# Reading an antibody interface, edit by edit

Our target is a Cro/CI family transcriptional regulator from Enterococcus faecalis.

Target sequence: MESRLLFLRIKNNYTQSFVSNYIHCSQSAYSRYESGATMVPVDILVKLSLLYSTSVDYILCLTDNPECYTKLNCITISNRK

Starting antibody Fv, with heavy (HC) and light (LC) chains each numbered sequentially: VH: QVQLQESGPGLVKPSETLSLTCTVSGFSVTSYRNHWVRQAPGKGLEWLGVIYRNRRTNYNTPFTSRLTISVDTSKNQFSLKLSSVTAADTAVYYCARSSNDAIAHWGQGTLVTVSS VL: EIVLTQSPDFQSVTPKEKVTITCRASQSVDAALHWYQQKPDQSPKLLIKHASLLESGIPSRFSGSGSGTDFTLTINSLEAEDAATYYCQQDEKRPYTFGQGTKLEIK

A model of the two together, with the target as the first chain:
Amino acid sequence: MESRLLFLRIKNNYTQSFVSNYIHCSQSAYSRYESGATMVPVDILVKLSLLYSTSVDYILCLTDNPECYTKLNCITISNRK
Amino acid sequence: QVQLQESGPGLVKPSETLSLTCTVSGFSVTSYRNHWVRQAPGKGLEWLGVIYRNRRTNYNTPFTSRLTISVDTSKNQFSLKLSSVTAADTAVYYCARSSNDAIAHWGQGTLVTVSS
Amino acid sequence: EIVLTQSPDFQSVTPKEKVTITCRASQSVDAALHWYQQKPDQSPKLLIKHASLLESGIPSRFSGSGSGTDFTLTINSLEAEDAATYYCQQDEKRPYTFGQGTKLEIK
């Protein structure tokens, strides 16, 4: 299935090791998620949506709108500094 | 093997509707974003629109009133309808599929001529 | 809408030389820029995705660089088969747009 995981990682200058550590999986497992060789578990999709500050729908190519569905998540990220 | 193939009439009369079908194989039509792109003779590429995995669509601005992209999951096909055509709509029409956001897989293209 | 302007429009090149094609976006497209090759009477073929990632099966003499508004496609040691028209394309913002194309010919 198509996803935006490759694009989102490149855009943020993350390594596969960094992302896999964030979601608590091996780099090889993450590589298979990113290529679409393995289906991404729902709990991992939620963690990735938080990492990239975007919606699961955007990650899964259901929309081109990268904005979060809730203002609370976006407000938390905007208030980091 | 991922394949896309366009089909439909090569000649359409002005003011009528251009109708094309893309038959896909090697993937489910609902598992990837699918596109229509056209190229007028001797000109560059023009993106027409996309149908998402959930069947939502987005069309290029000049086409929003005339273009419909739809999917038939039982036949593993997606389609283009462009109403009220003029000679300016004469082009090679490509169906295509995204992979990792880029439009990686293309049909061979079909020439549609709008002429009396 | 985001306009992509390629340079040059046309270039005649000797085999084995290095070729550089540029693409400038009217506003930032981040890394959401892709490069295609189109030979006469053929469909476009994806070469580079996300500004710099080589598509599987594409020869390593092709490379891409850039982010934001300024992007470059490089062909290191041109081959005769590389005679084609090259397009950049962005998908950062709708509508998706292509550059006007750069036609390469072999001397």

All structures and binding effects here are predicted by computation rather than measured at the bench.

## Variant 1

We begin with HC R53F and HC D101R, which rank far worse than the start, our first working design. HC Arg53 hydrogen-bonds to the backbone of target Leu60, and HC Asp101 forms a salt bridge with target Arg4. An arginine facing Arg4 may be repelled, but the variant cannot be placed reliably.

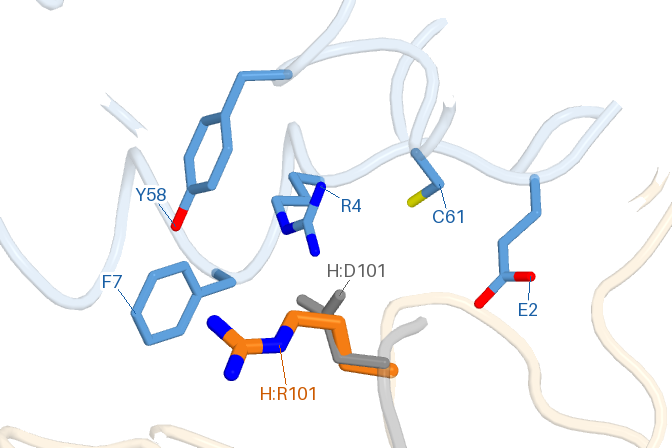
HC D101R near target Glu2, Arg4 and Phe7, with the old side chain gray, the new one orange and target residues blue. Throughout, dashed lines are the polar contacts of just the one model drawn; the text goes by what most predictions agree on, which may be fewer bonds.

## Variant 2

With HC N100S and LC A31I, predicted binding is much stronger. The serine keeps the contact with target Leu6. Where alanine only grazes target Phe7, isoleucine lies against Phe7, Ile10 and Lys11, plausibly burying more of this helix. HC Asp101 also gains a backbone hydrogen bond to target Glu2. We carry both edits forward.

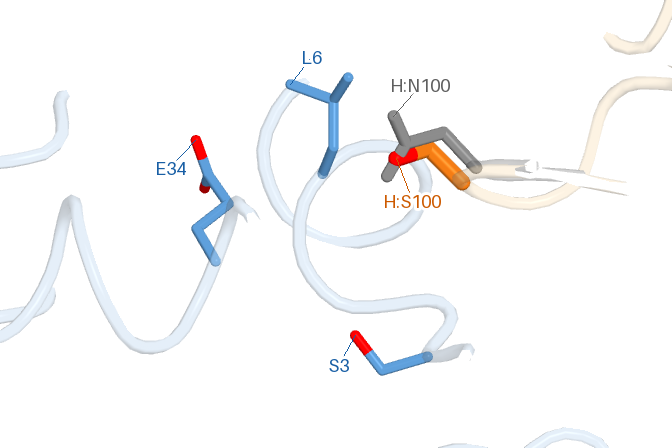
HC N100S beside target Ser3 and Leu6.

## Variant 3

Next come HC N54I and LC I31F, and the pair ranks worse than the working design. HC Ile54 nearly loses target Leu62, while LC Phe31 keeps only target Lys11. A larger hydrophobic side chain need not cover more surface.

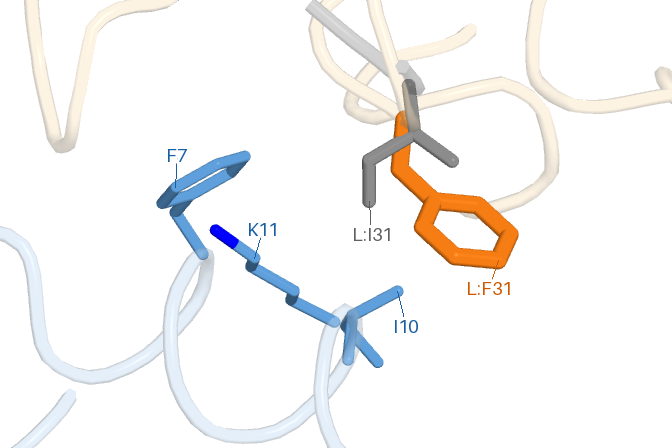
LC I31F with target Phe7, Ile10 and Lys11.

## Variant 4

LC I31N with LC R94K makes predicted binding much weaker. Lysine preserves the salt bridge to target Asp64, but the polar asparagine only skims the helix, and HC Asp101 loses its hydrogen bond to target Glu2. Lost hydrophobic packing probably contributes.

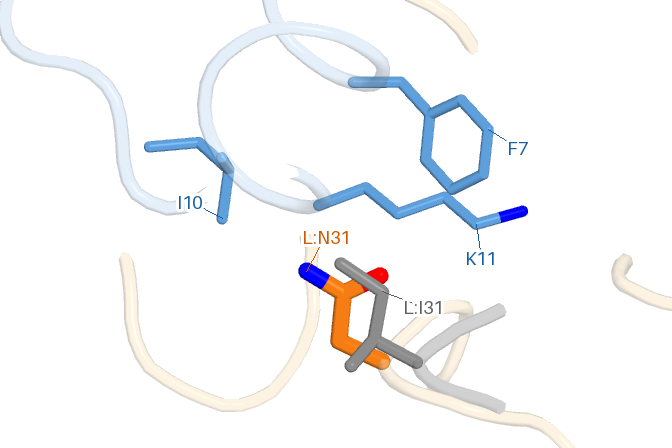
LC I31N with target Phe7, Ile10 and Lys11.

## Variant 5

Now take HC Y32E and HC Y52R, which rank far worse. In the working design, these tyrosines supply packing and hydrogen bonds at target Met1 and Asp64, respectively. Flexible, charged replacements may fit poorly, though the new arrangement is too uncertain to tell.

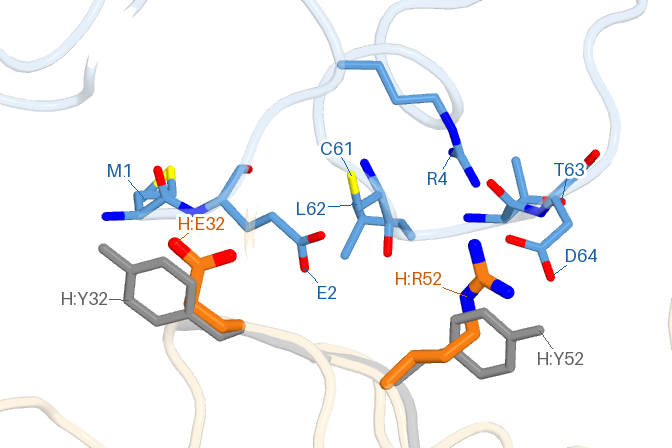
HC Y32E and HC Y52R laid onto the earlier design's pose, near target Met1, Glu2 and Asp64.

## Variant 6

Predicted binding is much weaker with HC Y32R and HC S98T. Both new side chains touch target Glu2, yet its hydrogen bonds with HC Ser31 and HC Asp101 disappear. Target Met1 loses its contacts with HC positions 32 and 53, suggesting a loosened hold on the N-terminus.

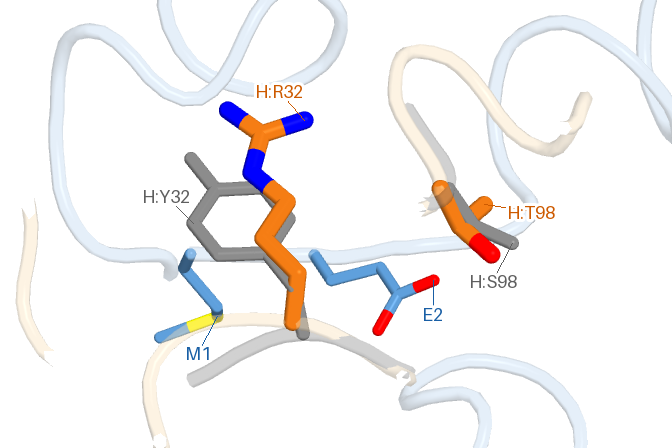
HC Y32R and HC S98T beside target Met1 and Glu2.

## Variant 7

The combination of HC N58Y and HC D101M ranks better. HC position 58 makes no lasting contact either way. Methionine gives up the salt bridge to target Arg4 but still lies along it, reaches Phe7 and removes a negative charge near Glu2. That trade may outweigh the loss of bonds from HC Arg33 and LC Tyr96 to target Asp64. Both edits join the working design.

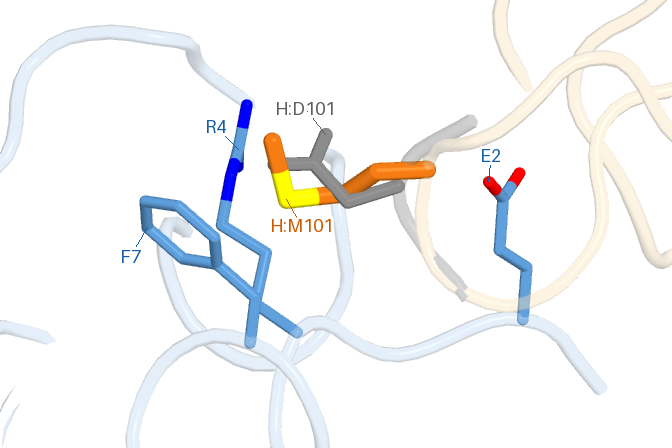
HC D101M among target Glu2, Arg4 and Phe7.

## Variant 8

HC R53N and LC L53N leave the ranking about the same and are not kept. The LC asparagine still meets target Leu6 and Ile10. The HC asparagine loses the hydrogen bond to target Leu60 and most contact with Met1 and Leu62, so the arginine appears dispensable.

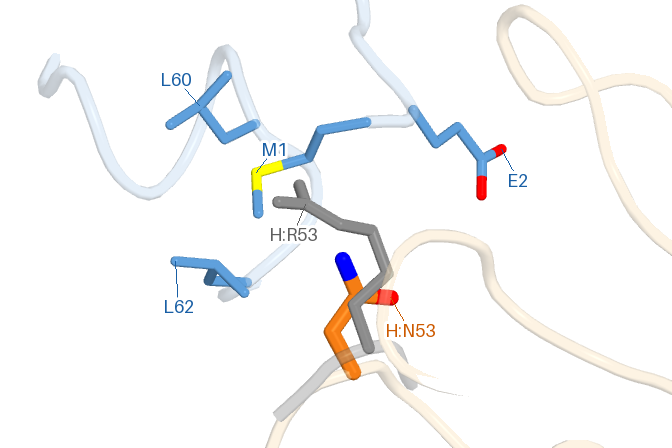
HC R53N near target Met1, Leu60 and Leu62.

## Variant 9

With HC Y52D and LC R94P, predicted binding weakens. Consider what happens to target Asp64: it loses the tyrosine's hydrogen bond and the arginine's salt bridge, and acquires a negatively charged neighbor. Any of these could hurt.

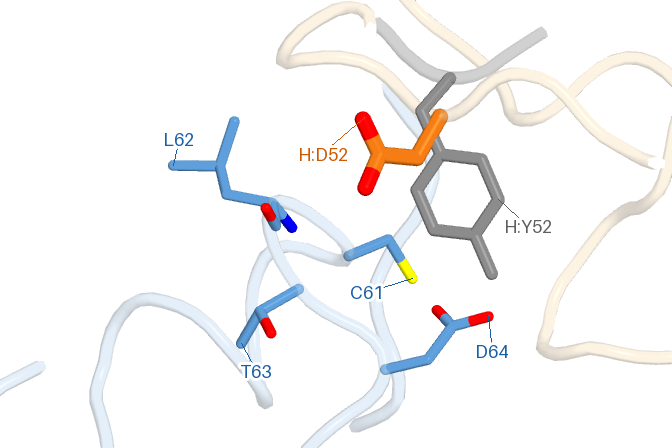
HC Y52D beside target Cys61, Leu62 and Asp64.

## Variant 10

HC Y32F plus LC L53F ranks about level, so the working design stands. Both phenylalanines preserve the earlier packing, on HC against target Met1 and Glu2, and on LC against Leu6 and Ile10. The tyrosine's lost hydrogen bond to Met1 seems to matter little.

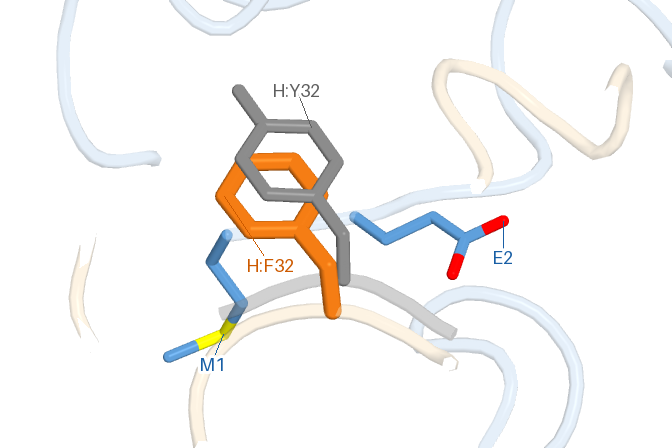
HC Y32F with target Met1 and Glu2.

## Variant 11

Here HC R53P, HC R56N, HC M101E and LC R94S arrive together, and the variant ranks worse. Glutamate restores a salt bridge to target Arg4, but LC Ser94 drops the one to Asp64. Proline loses target Met1 and Leu60, while HC Asn56 merely brushes Leu62. We cannot apportion the cost.

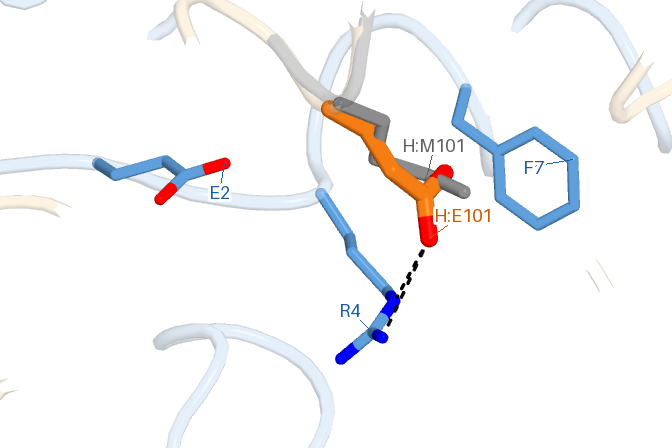
HC M101E among target Glu2, Arg4 and Phe7.

## Variant 12

Pairing HC Y52K with LC D30W gives much weaker predicted binding. The edits remove a ring that rests on target Cys61, Leu62 and Asp64, and an acid that pairs with target Lys11. No dependable structure emerges to show what replaces those contacts.

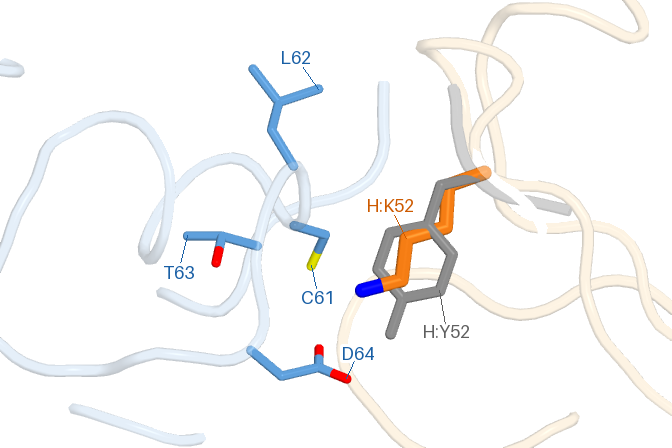
HC Y52K laid onto the earlier design's pose, near target Cys61, Leu62 and Asp64.

## Variant 13

HC Y32F returns alongside HC R56L, and predicted binding is essentially unchanged. The ring again covers target Met1 and Glu2 without its hydroxyl, and the leucine scarcely reaches Leu62. Neither edit is kept.

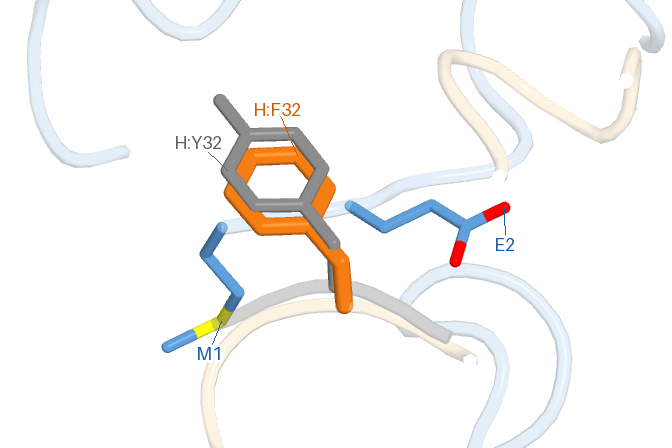
HC Y32F beside target Met1 and Glu2.

## Variant 14

Combine S31Y, Y32M, R33K and R53W, all on HC, and the result ranks far worse. Tryptophan retains the hydrogen bond to target Leu60. However, target Glu2 loses its backbone pairing with HC position 31 and its salt bridge with HC position 33, and HC Met32 makes no stable contact. Disruption around the N-terminus is the likely cost.

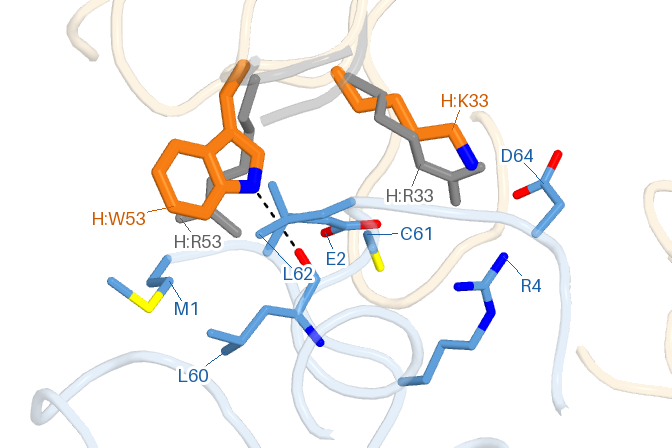
HC R53W and HC R33K with target Glu2, Arg4, Leu60 and Leu62.

## Variant 15

With HC Y52N, HC R53L, HC I103L and LC E92D, predicted binding is stronger. Asparagine trades the tyrosine's contacts for a hydrogen bond to the backbone of target Cys61, and HC Leu53 keeps only Met1. HC Leu103 stays off the target, while LC Asp92 just grazes Asp64.

Elsewhere, HC Ser98 and LC Tyr96 gain hydrogen bonds to target Glu2 and Asp64, respectively, and LC Ala32 meets Phe7. Perhaps smaller side chains let the interface settle differently. All four edits enter the working design.

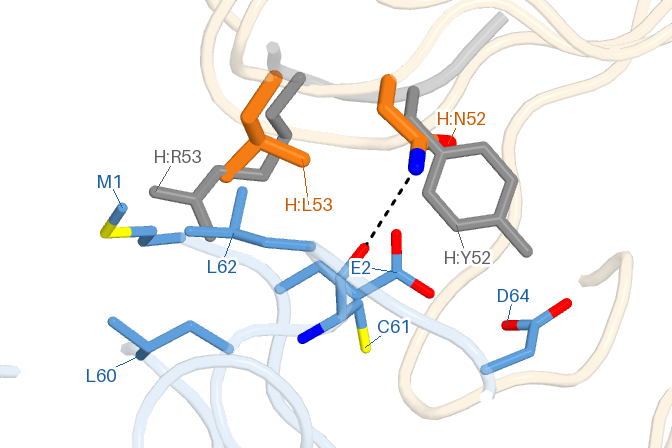
HC R53L and HC Y52N near target Met1, Cys61 and Leu62.

## Variant 16

HC N52Y with HC S100L ranks far worse. Tyrosine regains broad contact from target Cys61 to Asp64, and leucine still meets Leu6, but HC Ser98 loses its bond to Glu2. Earlier working designs accommodate this tyrosine, so we might suspect the leucine's bulk, though the contacts do not explain so large a drop.

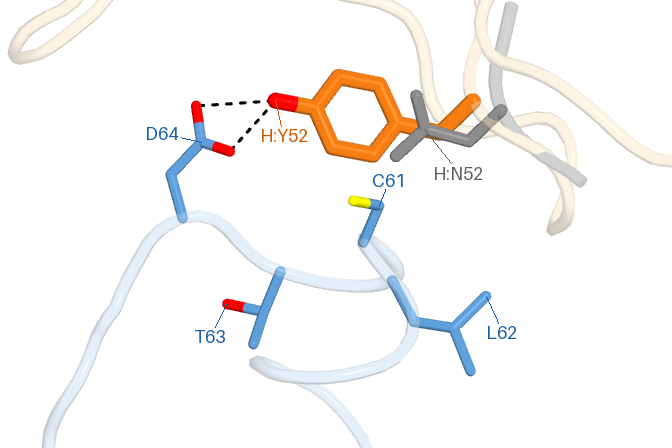
HC N52Y along target Cys61 to Asp64.

## Variant 17

Predicted binding is weaker for HC Y32K with LC L53F. The phenylalanine adds contact with target Ile10, but the lysine lets go of Met1, and LC Ala32 loses Phe7. Because LC L53F is tolerated in variant 10, the missing HC ring is the likelier cause.

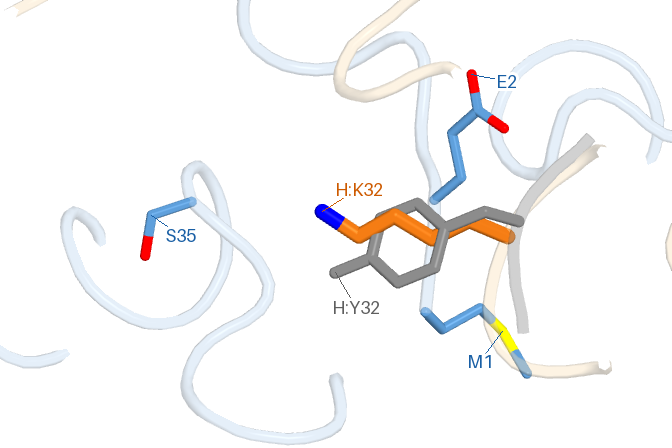
HC Y32K near target Met1 and Glu2.

## Variant 18

HC S98K and LC I31W together rank far worse. Lysine loses the serine's hydrogen bond to target Glu2 and forms no salt bridge, despite its opposite charge. Tryptophan fails to engage the helix, and other hydrogen bonds to target Met1, Glu2 and Cys61 vanish. Both replacements may simply be too large.

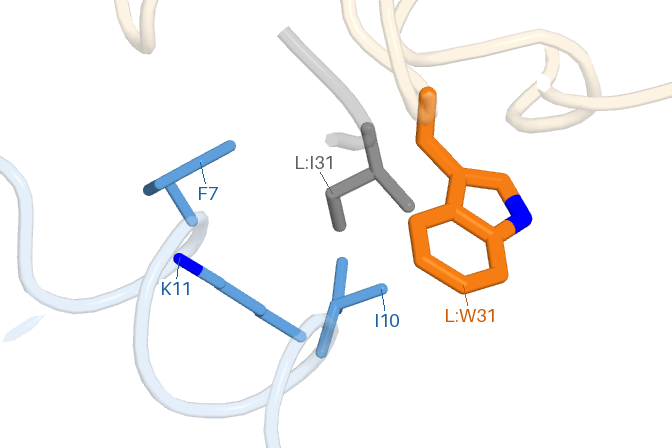
LC I31W with target Phe7, Ile10 and Lys11.

## What this target wants

The best design overall is variant 15, which ranks far better than the start. It carries Y52N, R53L, N58Y, N100S, D101M and I103L on HC, with A31I and E92D on LC.

Final sequence: VH: QVQLQESGPGLVKPSETLSLTCTVSGFSVTSYRNHWVRQAPGKGLEWLGVINLNRRTYYNTPFTSRLTISVDTSKNQFSLKLSSVTAADTAVYYCARSSSMALAHWGQGTLVTVSS VL: EIVLTQSPDFQSVTPKEKVTITCRASQSVDIALHWYQQKPDQSPKLLIKHASLLESGIPSRFSGSGSGTDFTLTINSLEAEDAATYYCQQDDKRPYTFGQGTKLEIK

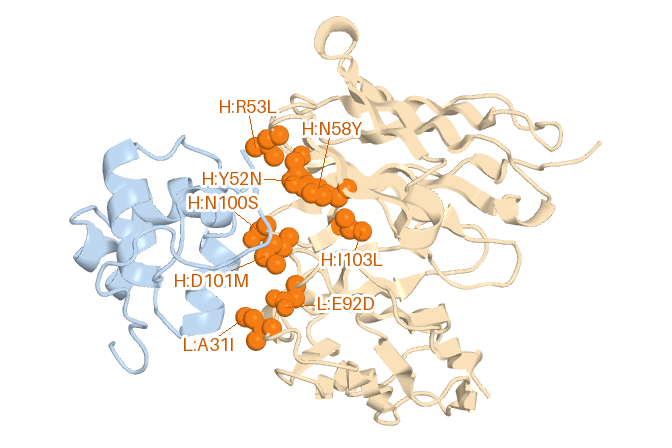
The whole final complex, with the target pale blue, the binder pale orange and side chains that differ from the start as orange spheres.

So what do the predictions favor? Because the edits come in groups, each preference is an inference. At the target's N-terminus, they favor an aromatic ring at HC position 32 against Met1, with HC Ser31, HC Arg33 and HC Ser98 holding Glu2 through hydrogen bonds and a salt bridge.

Along the neighboring helix, they favor hydrophobic side chains of moderate size: LC Ile31 against target Phe7, Ile10 and Lys11, and HC Met101 reaching from Arg4 to Phe7. A small HC Ser100 suits target Leu6, and LC Asp30 complements Lys11.

Around target Cys61 to Asp64, they favor a neutral hydrogen-bonding residue at HC position 52, with LC Arg94 and LC Tyr96 engaging Asp64. Leucine suffices at HC position 53.

They argue against charged residues at HC positions 32 and 52, aromatic or polar replacements for LC Ile31, and extra bulk at HC positions 98 and 100.